# Designing a nanobody against TcrA

The target is the transcriptional regulatory protein TcrA from Planctomycetia.

Target sequence: MTQIFSPSTLLLVDDEPHIVSLLSTLIKRSFSDRIRLEVMTDPRQALARIEEGGLDILLTDLQMPLVSGLDLLRAARRRSIATEVIFLTGQSTQEALLEALENGASDYLLKPVNDHQQFVELIEQYHARQNRWRQALGDTWRRRKAPSETAL

Starting nanobody, numbered sequentially along the chain: QVQLVESGGGSVQAGGSLRLSCAASGTTGVLKTWGWFRQAPGKEREGVAALLSGFDRTYYADSVKGRFTVSLDNAKNTVYLQMNSLKPEDTALYYCAALVGFTRNPLDPEFYDYWGQGTQVTVSA

Co-folded model of the target and the binder:
Amino acid sequence: MTQIFSPSTLLLVDDEPHIVSLLSTLIKRSFSDRIRLEVMTDPRQALARIEEGGLDILLTDLQMPLVSGLDLLRAARRRSIATEVIFLTGQSTQEALLEALENGASDYLLKPVNDHQQFVELIEQYHARQNRWRQALGDTWRRRKAPSETAL
Amino acid sequence: QVQLVESGGGSVQAGGSLRLSCAASGTTGVLKTWGWFRQAPGKEREGVAALLSGFDRTYYADSVKGRFTVSLDNAKNTVYLQMNSLKPEDTALYYCAALVGFTRNPLDPEFYDYWGQGTQVTVSA
């Protein structure tokens, strides 16, 4: 209640309905209004959504027909350097993951997501990173009024 | 919360060796990038070495290539910096750092989420 910064906007892209249902449930249960969750199973729709902007976190399957997770990563990076892009992957080839990292991916998670607590902790870390940047900018703006007590 | 604790610093004569350790505790399962940084008096903190967990990828500052080796023991959540052929110019406060996920600039201190308190390395002529 004491912190009312903008919620993080998270787009979840995966064409497997069970994965979408599980991860959506975990995010809604753990974050409530702190994360605005958008869900898409069609990567072409996801591409269009990314180009509209306003995404803080993109959580996407790496391999999808027609438009790959790498295509979505490239679109996100053209639109905003600040969007955190996290891949969900069941295929763990080191070459594919290294290519994603060299194109600017922030992280990856292996499917199946069996450790629900670790998943929630990962999302919390990326949400908190967004809030740390917003807090730093707010503290800079407020310095003209009074020193704040502490924040890093 | 993650805490990083460095150890292994000390004094050594030029040409000598030291091994630094950095033990991580807390919610360490999200950490994927590890870095060593150093700061000499009056200078900016600079990247020394970095490692991407799960990949055979390490990064080194030009000034330490061939002399320093970074490694990770996943079972102990401990990263090491083996420093050989030490020079007086290596004298600095050495910091361990860790990052949730990855960055394309792993020797840049601005990208790291967590930091240790530092351990002093002094190399005498």

Every structure and outcome here comes from a model's prediction, not from an experiment.

## CDR1 and CDR2

We begin with G29→H and F55→L in the nanobody. G29 hydrogen-bonds through its backbone to target Q118, while F55 lies against target Q94, L97, L98, L101 and Y108. The design is expected to be a stronger binder and becomes our template, the best so far, on which we build. H29 rests on Q118 and hydrogen-bonds to target E121, which binder T27 and V30 largely release. L55 keeps L97 and L98. The added polar contact may help, though either change could be responsible.

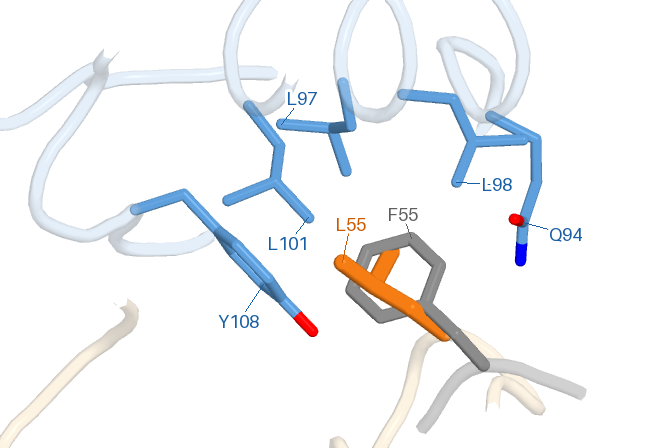
F55→L beside target L97, L98 and Y108, with the old side chain gray, the new one orange and target residues blue. Only one of the repeated predictions is pictured each time, with dashes for its possible hydrogen bonds; the text follows the consensus of the predictions, so the two can differ.

## CDR3 and its neighbors

Next come V30→I and F102→D. V30 touches target L122 and Q125. F102 sits against target L101, D107 and Y108, with a backbone hydrogen bond to S106. Predicted affinity is far lower, and the binder cannot be placed reliably. Aspartate probably suits a partly greasy site beside acidic D107 poorly.

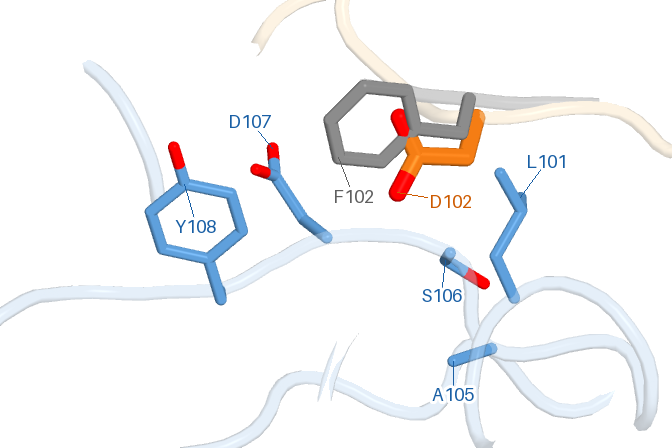
F102→D, overlaid on the template's pose, near target L101, D107 and Y108.

Now take R104→K and Y114→F. R104 contacts target L101, E102 and G104, and Y114 hydrogen-bonds to target Q125. Predicted affinity is essentially unchanged, so the template stays. K104 hydrogen-bonds to the E102 backbone, while F114 only grazes Q125. The tyrosine hydroxyl seems dispensable, unless the changes offset each other.

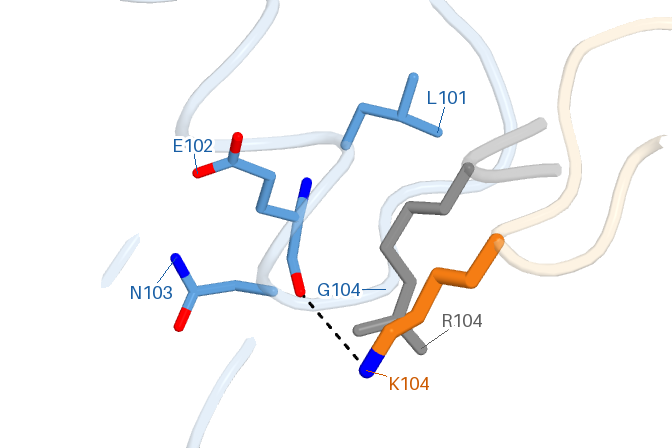
R104→K beside target L101, E102 and G104.

With F102→E and D113→Y, we alter the ring against target L101, D107 and Y108 and the aspartate that forms salt bridges with target R129 and R132. The pair is computed to be highly unfavorable, with no dependable pose. It likely brings negative charge near D107 while removing it from the arginines.

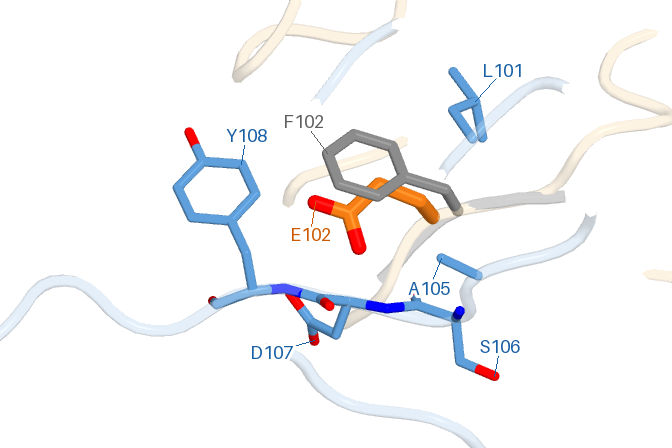
F102→E, overlaid on the template's pose, near target L101, D107 and Y108.

Consider L55→K with L99→P. L55 rests on target L97 and L98, whereas L99 just brushes target R129. We expect a much weaker binder, and its placement is uncertain. Lysine may put a charge among the leucines, and proline may distort the base of CDR3.

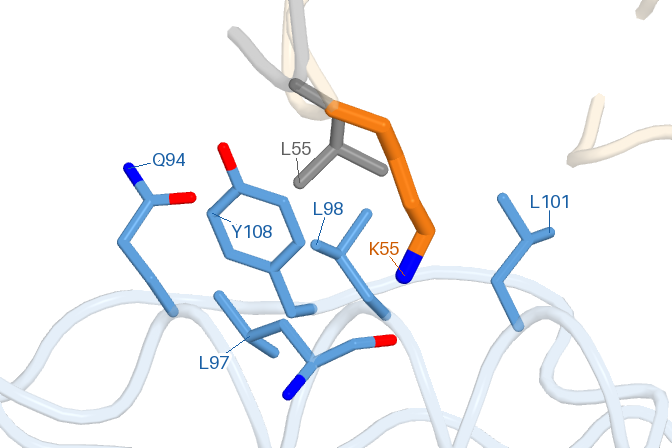
L55→K, overlaid on the template's pose, near target L97 and L98.

The following design carries H29→Q and R104→T. H29 engages target Q118 and E121, and R104 lies along target L101, E102 and G104. Predicted affinity falls sharply. The binder shifts: Q29 bonds to the Q118 backbone and touches E121 and L122, but T104 hardly reaches L101. Binder T28 and L55 gain hydrogen bonds, while V30 loses target L122 and Q125, and V100 loses target Y126. The new bonds apparently cannot repay the lost packing.

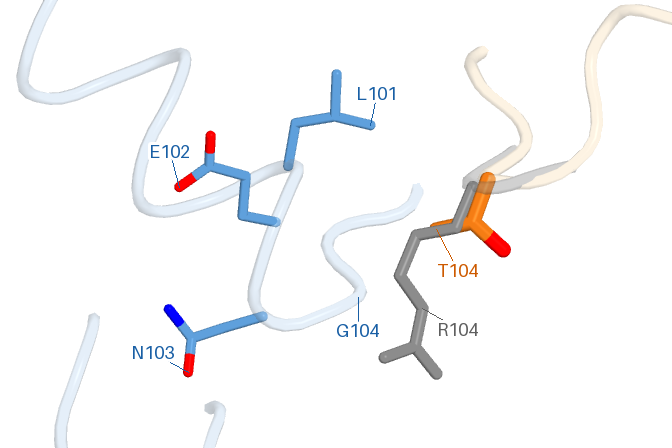
R104→T beside target L101, E102 and G104.

## The helix around Q125

What about V30→L and Y114→K? V30 nestles against target L122 and Q125, and Y114 hydrogen-bonds to that same glutamine. This design is expected to be a weaker binder. L30 touches E121 and L122 instead, and K114 scarcely meets Q125. Loosening the hold on Q125 from both sides may be the cost.

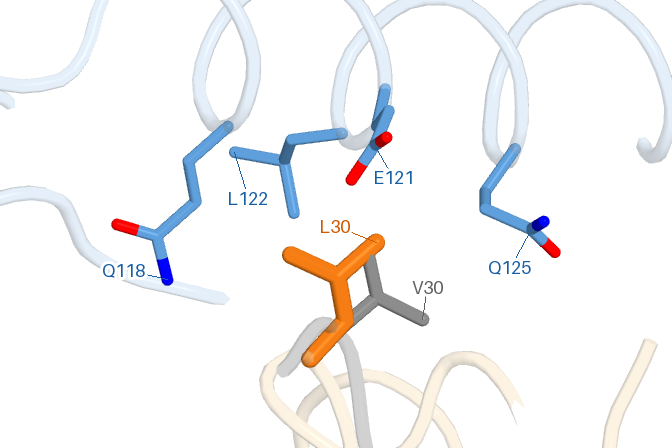
V30→L beside target E121, L122 and Q125.

We turn to T27→I and F102→G. T27 skims target E121 and Q125, and the F102 ring contacts target L101, D107 and Y108. Here predicted affinity is lower. G102 retains the backbone bond to S106, I27 settles on Q125, and binder L55 reaches target Q94 and Y108. These gains probably do not replace the missing ring.

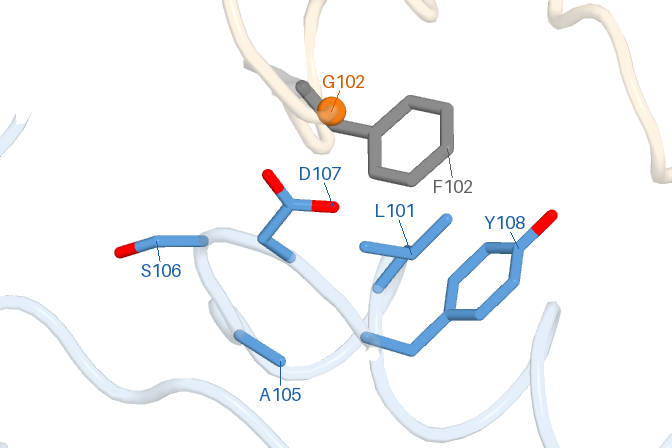
F102→G beside target L101, S106 and Y108.

In L52→F plus V100→A, the leucine starts at the fringe of target L101. The valine touches target Q125 and Y126 and bonds through its backbone to R129. The result is computed to be strongly unfavorable. F52 gains contact with L101, and A100 keeps Q125 and R129 but loses Y126. Alanine may leave a gap, or phenylalanine may crowd its neighbors.

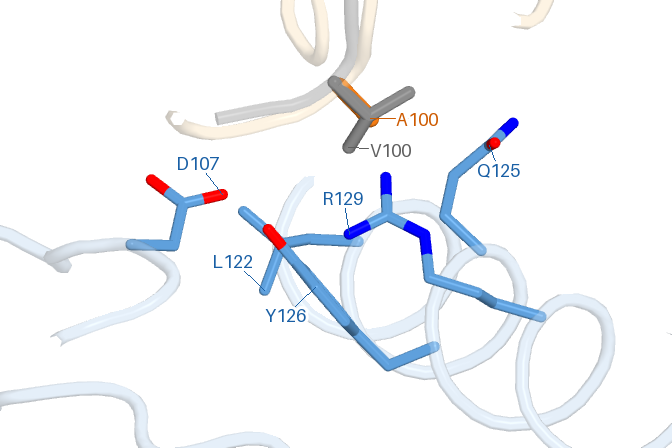
V100→A beside target Q125, Y126 and R129.

## The leucine patch

Our next changes are T27→D and L55→P. T27 lies lightly against target E121 and Q125, and L55 covers target L97 and L98. A weaker binder is expected. P55 keeps both leucines and adds a backbone bond to target Q94, and binder R57 gains a salt bridge to target E102. But D27 sits close to E121, so repulsion is a plausible cause.

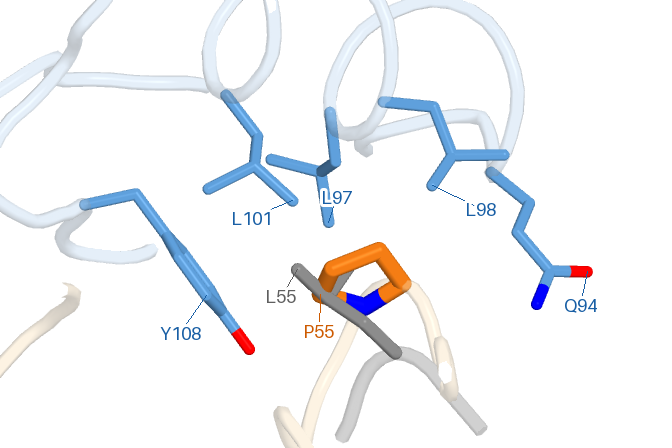
L55→P beside target Q94, L97 and L98.

Then we try L55→S and Y114→S, replacing the contact with target L97 and L98 and the hydrogen bond to target Q125. Predicted affinity drops steeply, and the model finds no convincing arrangement. Small, polar serines probably cover too little of either site.

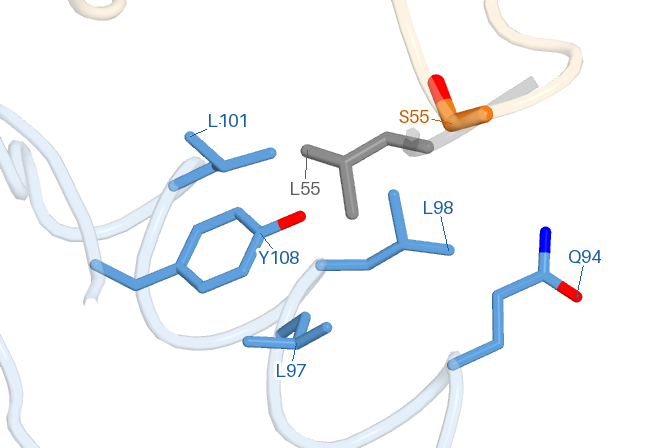
L55→S, overlaid on the template's pose, near target L97 and L98.

## The strand at S106 to Y108

This design pairs F102→Y with Y114→S. F102 meets target L101, D107 and Y108, while Y114 reaches target Q125. It is expected to be a far weaker binder, with its position in doubt. The added hydroxyl may fit badly, but S114 also appears in the previous design and could explain the loss alone.

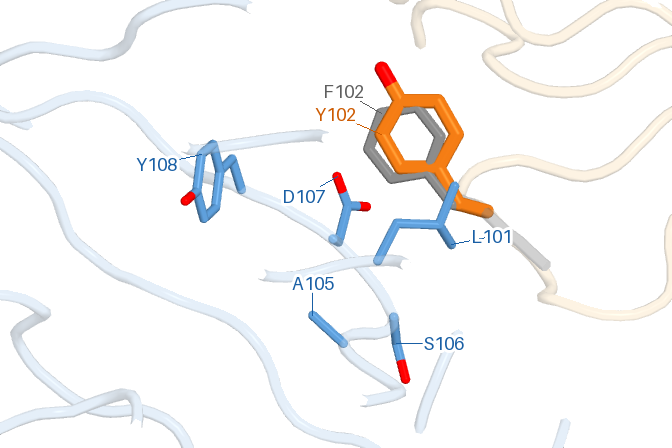
F102→Y, overlaid on the template's pose, near target L101, D107 and Y108.

Now for adjacent changes, V100→W and G101→F. V100 contacts target Q125, Y126 and R129, and binder G101 sits just within reach of target S106, D107 and Y126. Together they are computed to be very unfavorable, leaving no trustworthy pose. The rings likely need more room than this space between strand and helix offers.

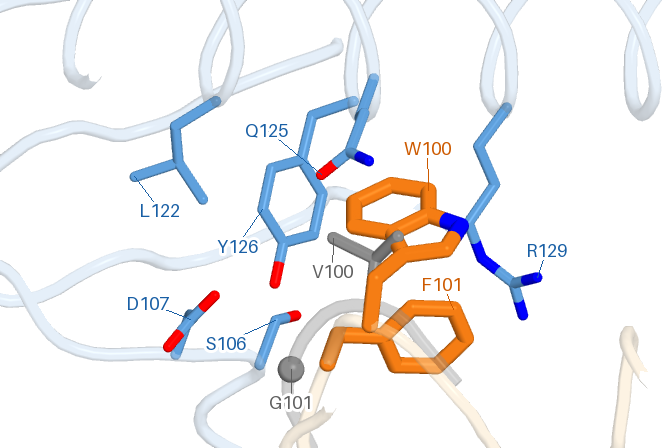
V100→W and G101→F, overlaid on the template's pose, near target S106, D107 and Y126.

Take H29→N with G101→S. H29 touches target Q118 and bonds to E121, and G101 skirts target S106, D107 and Y126. Predicted affinity is much lower, and the docking is unresolved. Even serine may be too large here, although losing the histidine could matter as well.

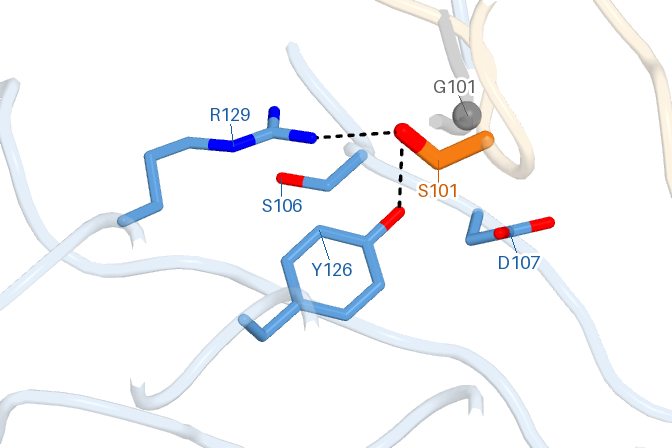
G101→S, overlaid on the template's pose, near target S106, D107 and Y126.

We move to L55→I and F102→M. L55 leans on target L97 and L98, and F102 on target L101, D107 and Y108, with its backbone bonded to S106. Predicted affinity is higher, making this the new template. I55 contacts L97 and L101. M102 keeps the ring's partners and the backbone bond, and adds target A105. Binder L52 also settles onto L101, while R104 leaves target G104. Flexible methionine and branched isoleucine may fit more snugly around L101, but we cannot separate their effects.

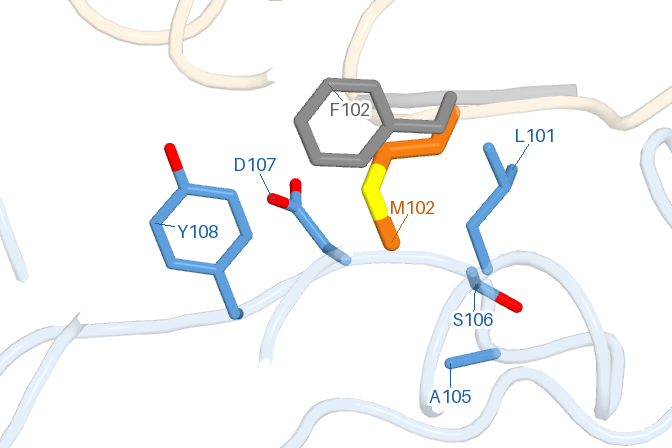
F102→M beside target L101, A105, D107 and Y108.

## The edges of the interface

Next are N105→D and F111→Y. Binder N105 has no lasting target contact, and F111 touches target A146. The pair is computed to be about neutral, and we keep the template. Neither new residue contacts the target consistently, suggesting that the A146 contact contributes little.

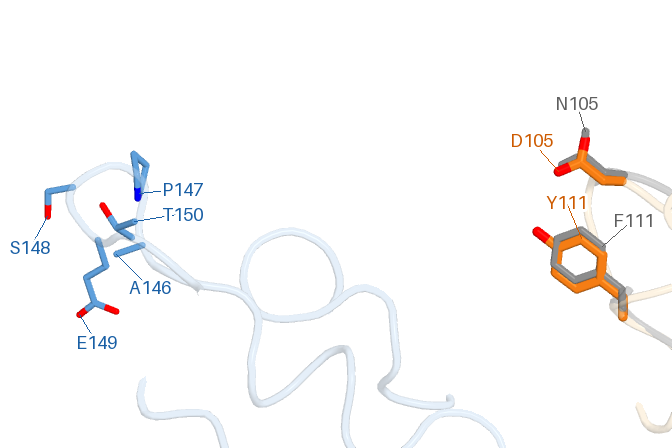
F111→Y and N105→D, shown with target A146 to T150.

In L99→W with N105→L, we change a leucine that grazes target R129 and an asparagine without a steady partner. The expected result is a much weaker binder. W99 reaches target Y126 and R129, while L105 finds no regular contact. The pose shifts, binder H29 loses its bond to target E121, and V30 leaves target L122 and Q125. Tryptophan's bulk may lever CDR1 out of place.

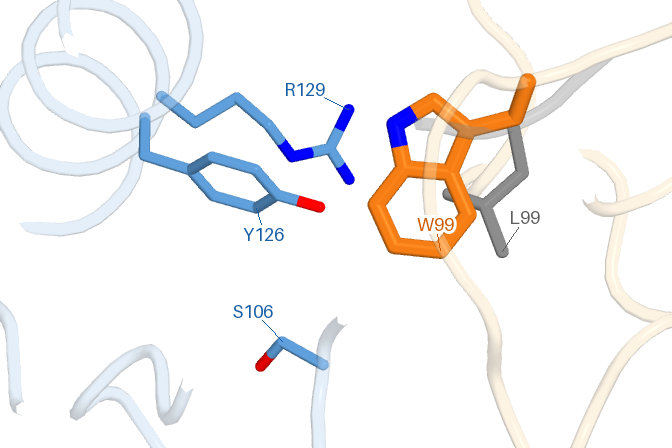
L99→W beside target Y126 and R129.

Here we have H29→F and R57→K. H29 contacts target Q118 and bonds to E121, while R57 rests on target L98 and forms a salt bridge with E102. This combination is computed to be unfavorable. The binder moves, with F29 against E121 and Q125 and K57 only brushing L98. Binder T28 picks up hydrogen bonds to Q118 and E121, but V30 loses its packing and G54 its bond to target Q94. The lost salt bridge and the displacement may both contribute.

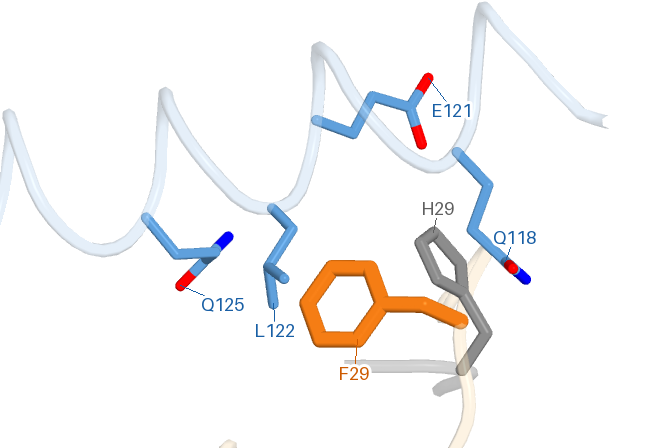
H29→F beside target Q118, E121 and Q125.

## What TcrA wants from a binder

The best design carries G29→H, F55→I and F102→M. Its modelled interface is confident, and its predicted affinity is far higher than the starting nanobody's.

Final sequence: QVQLVESGGGSVQAGGSLRLSCAASGTTHVLKTWGWFRQAPGKEREGVAALLSGIDRTYYADSVKGRFTVSLDNAKNTVYLQMNSLKPEDTALYYCAALVGMTRNPLDPEFYDYWGQGTQVTVSA

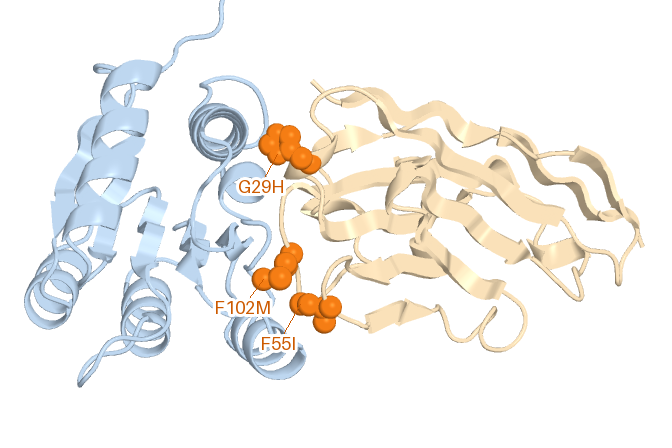
The final complex, with the target pale blue, the binder pale orange and side chains that differ from the start as orange spheres.

Because changes come in pairs, each preference is an inference. The predictions favor medium-sized hydrophobic side chains around target L101: isoleucine at binder position 55 and methionine at 102, whose backbone bonds to target S106. Along the helix from target Q118 to R129, they favor histidine at binder 29, valines at 30 and 100, and an aromatic ring at 114, with glycine at 101 beside the strand.

Complementary charges frame this core in the model: binder K32 with target D107, R57 with target E102, and D113 with target R129 and R132. Binder 104 seems to suit a long, basic side chain.

The predictions argue against acids at binder 27 or 102, lysine or serine at 55, and large rings at 99 to 101. They also discourage new contacts that come at the price of pulling binder V30 away from target L122 and Q125.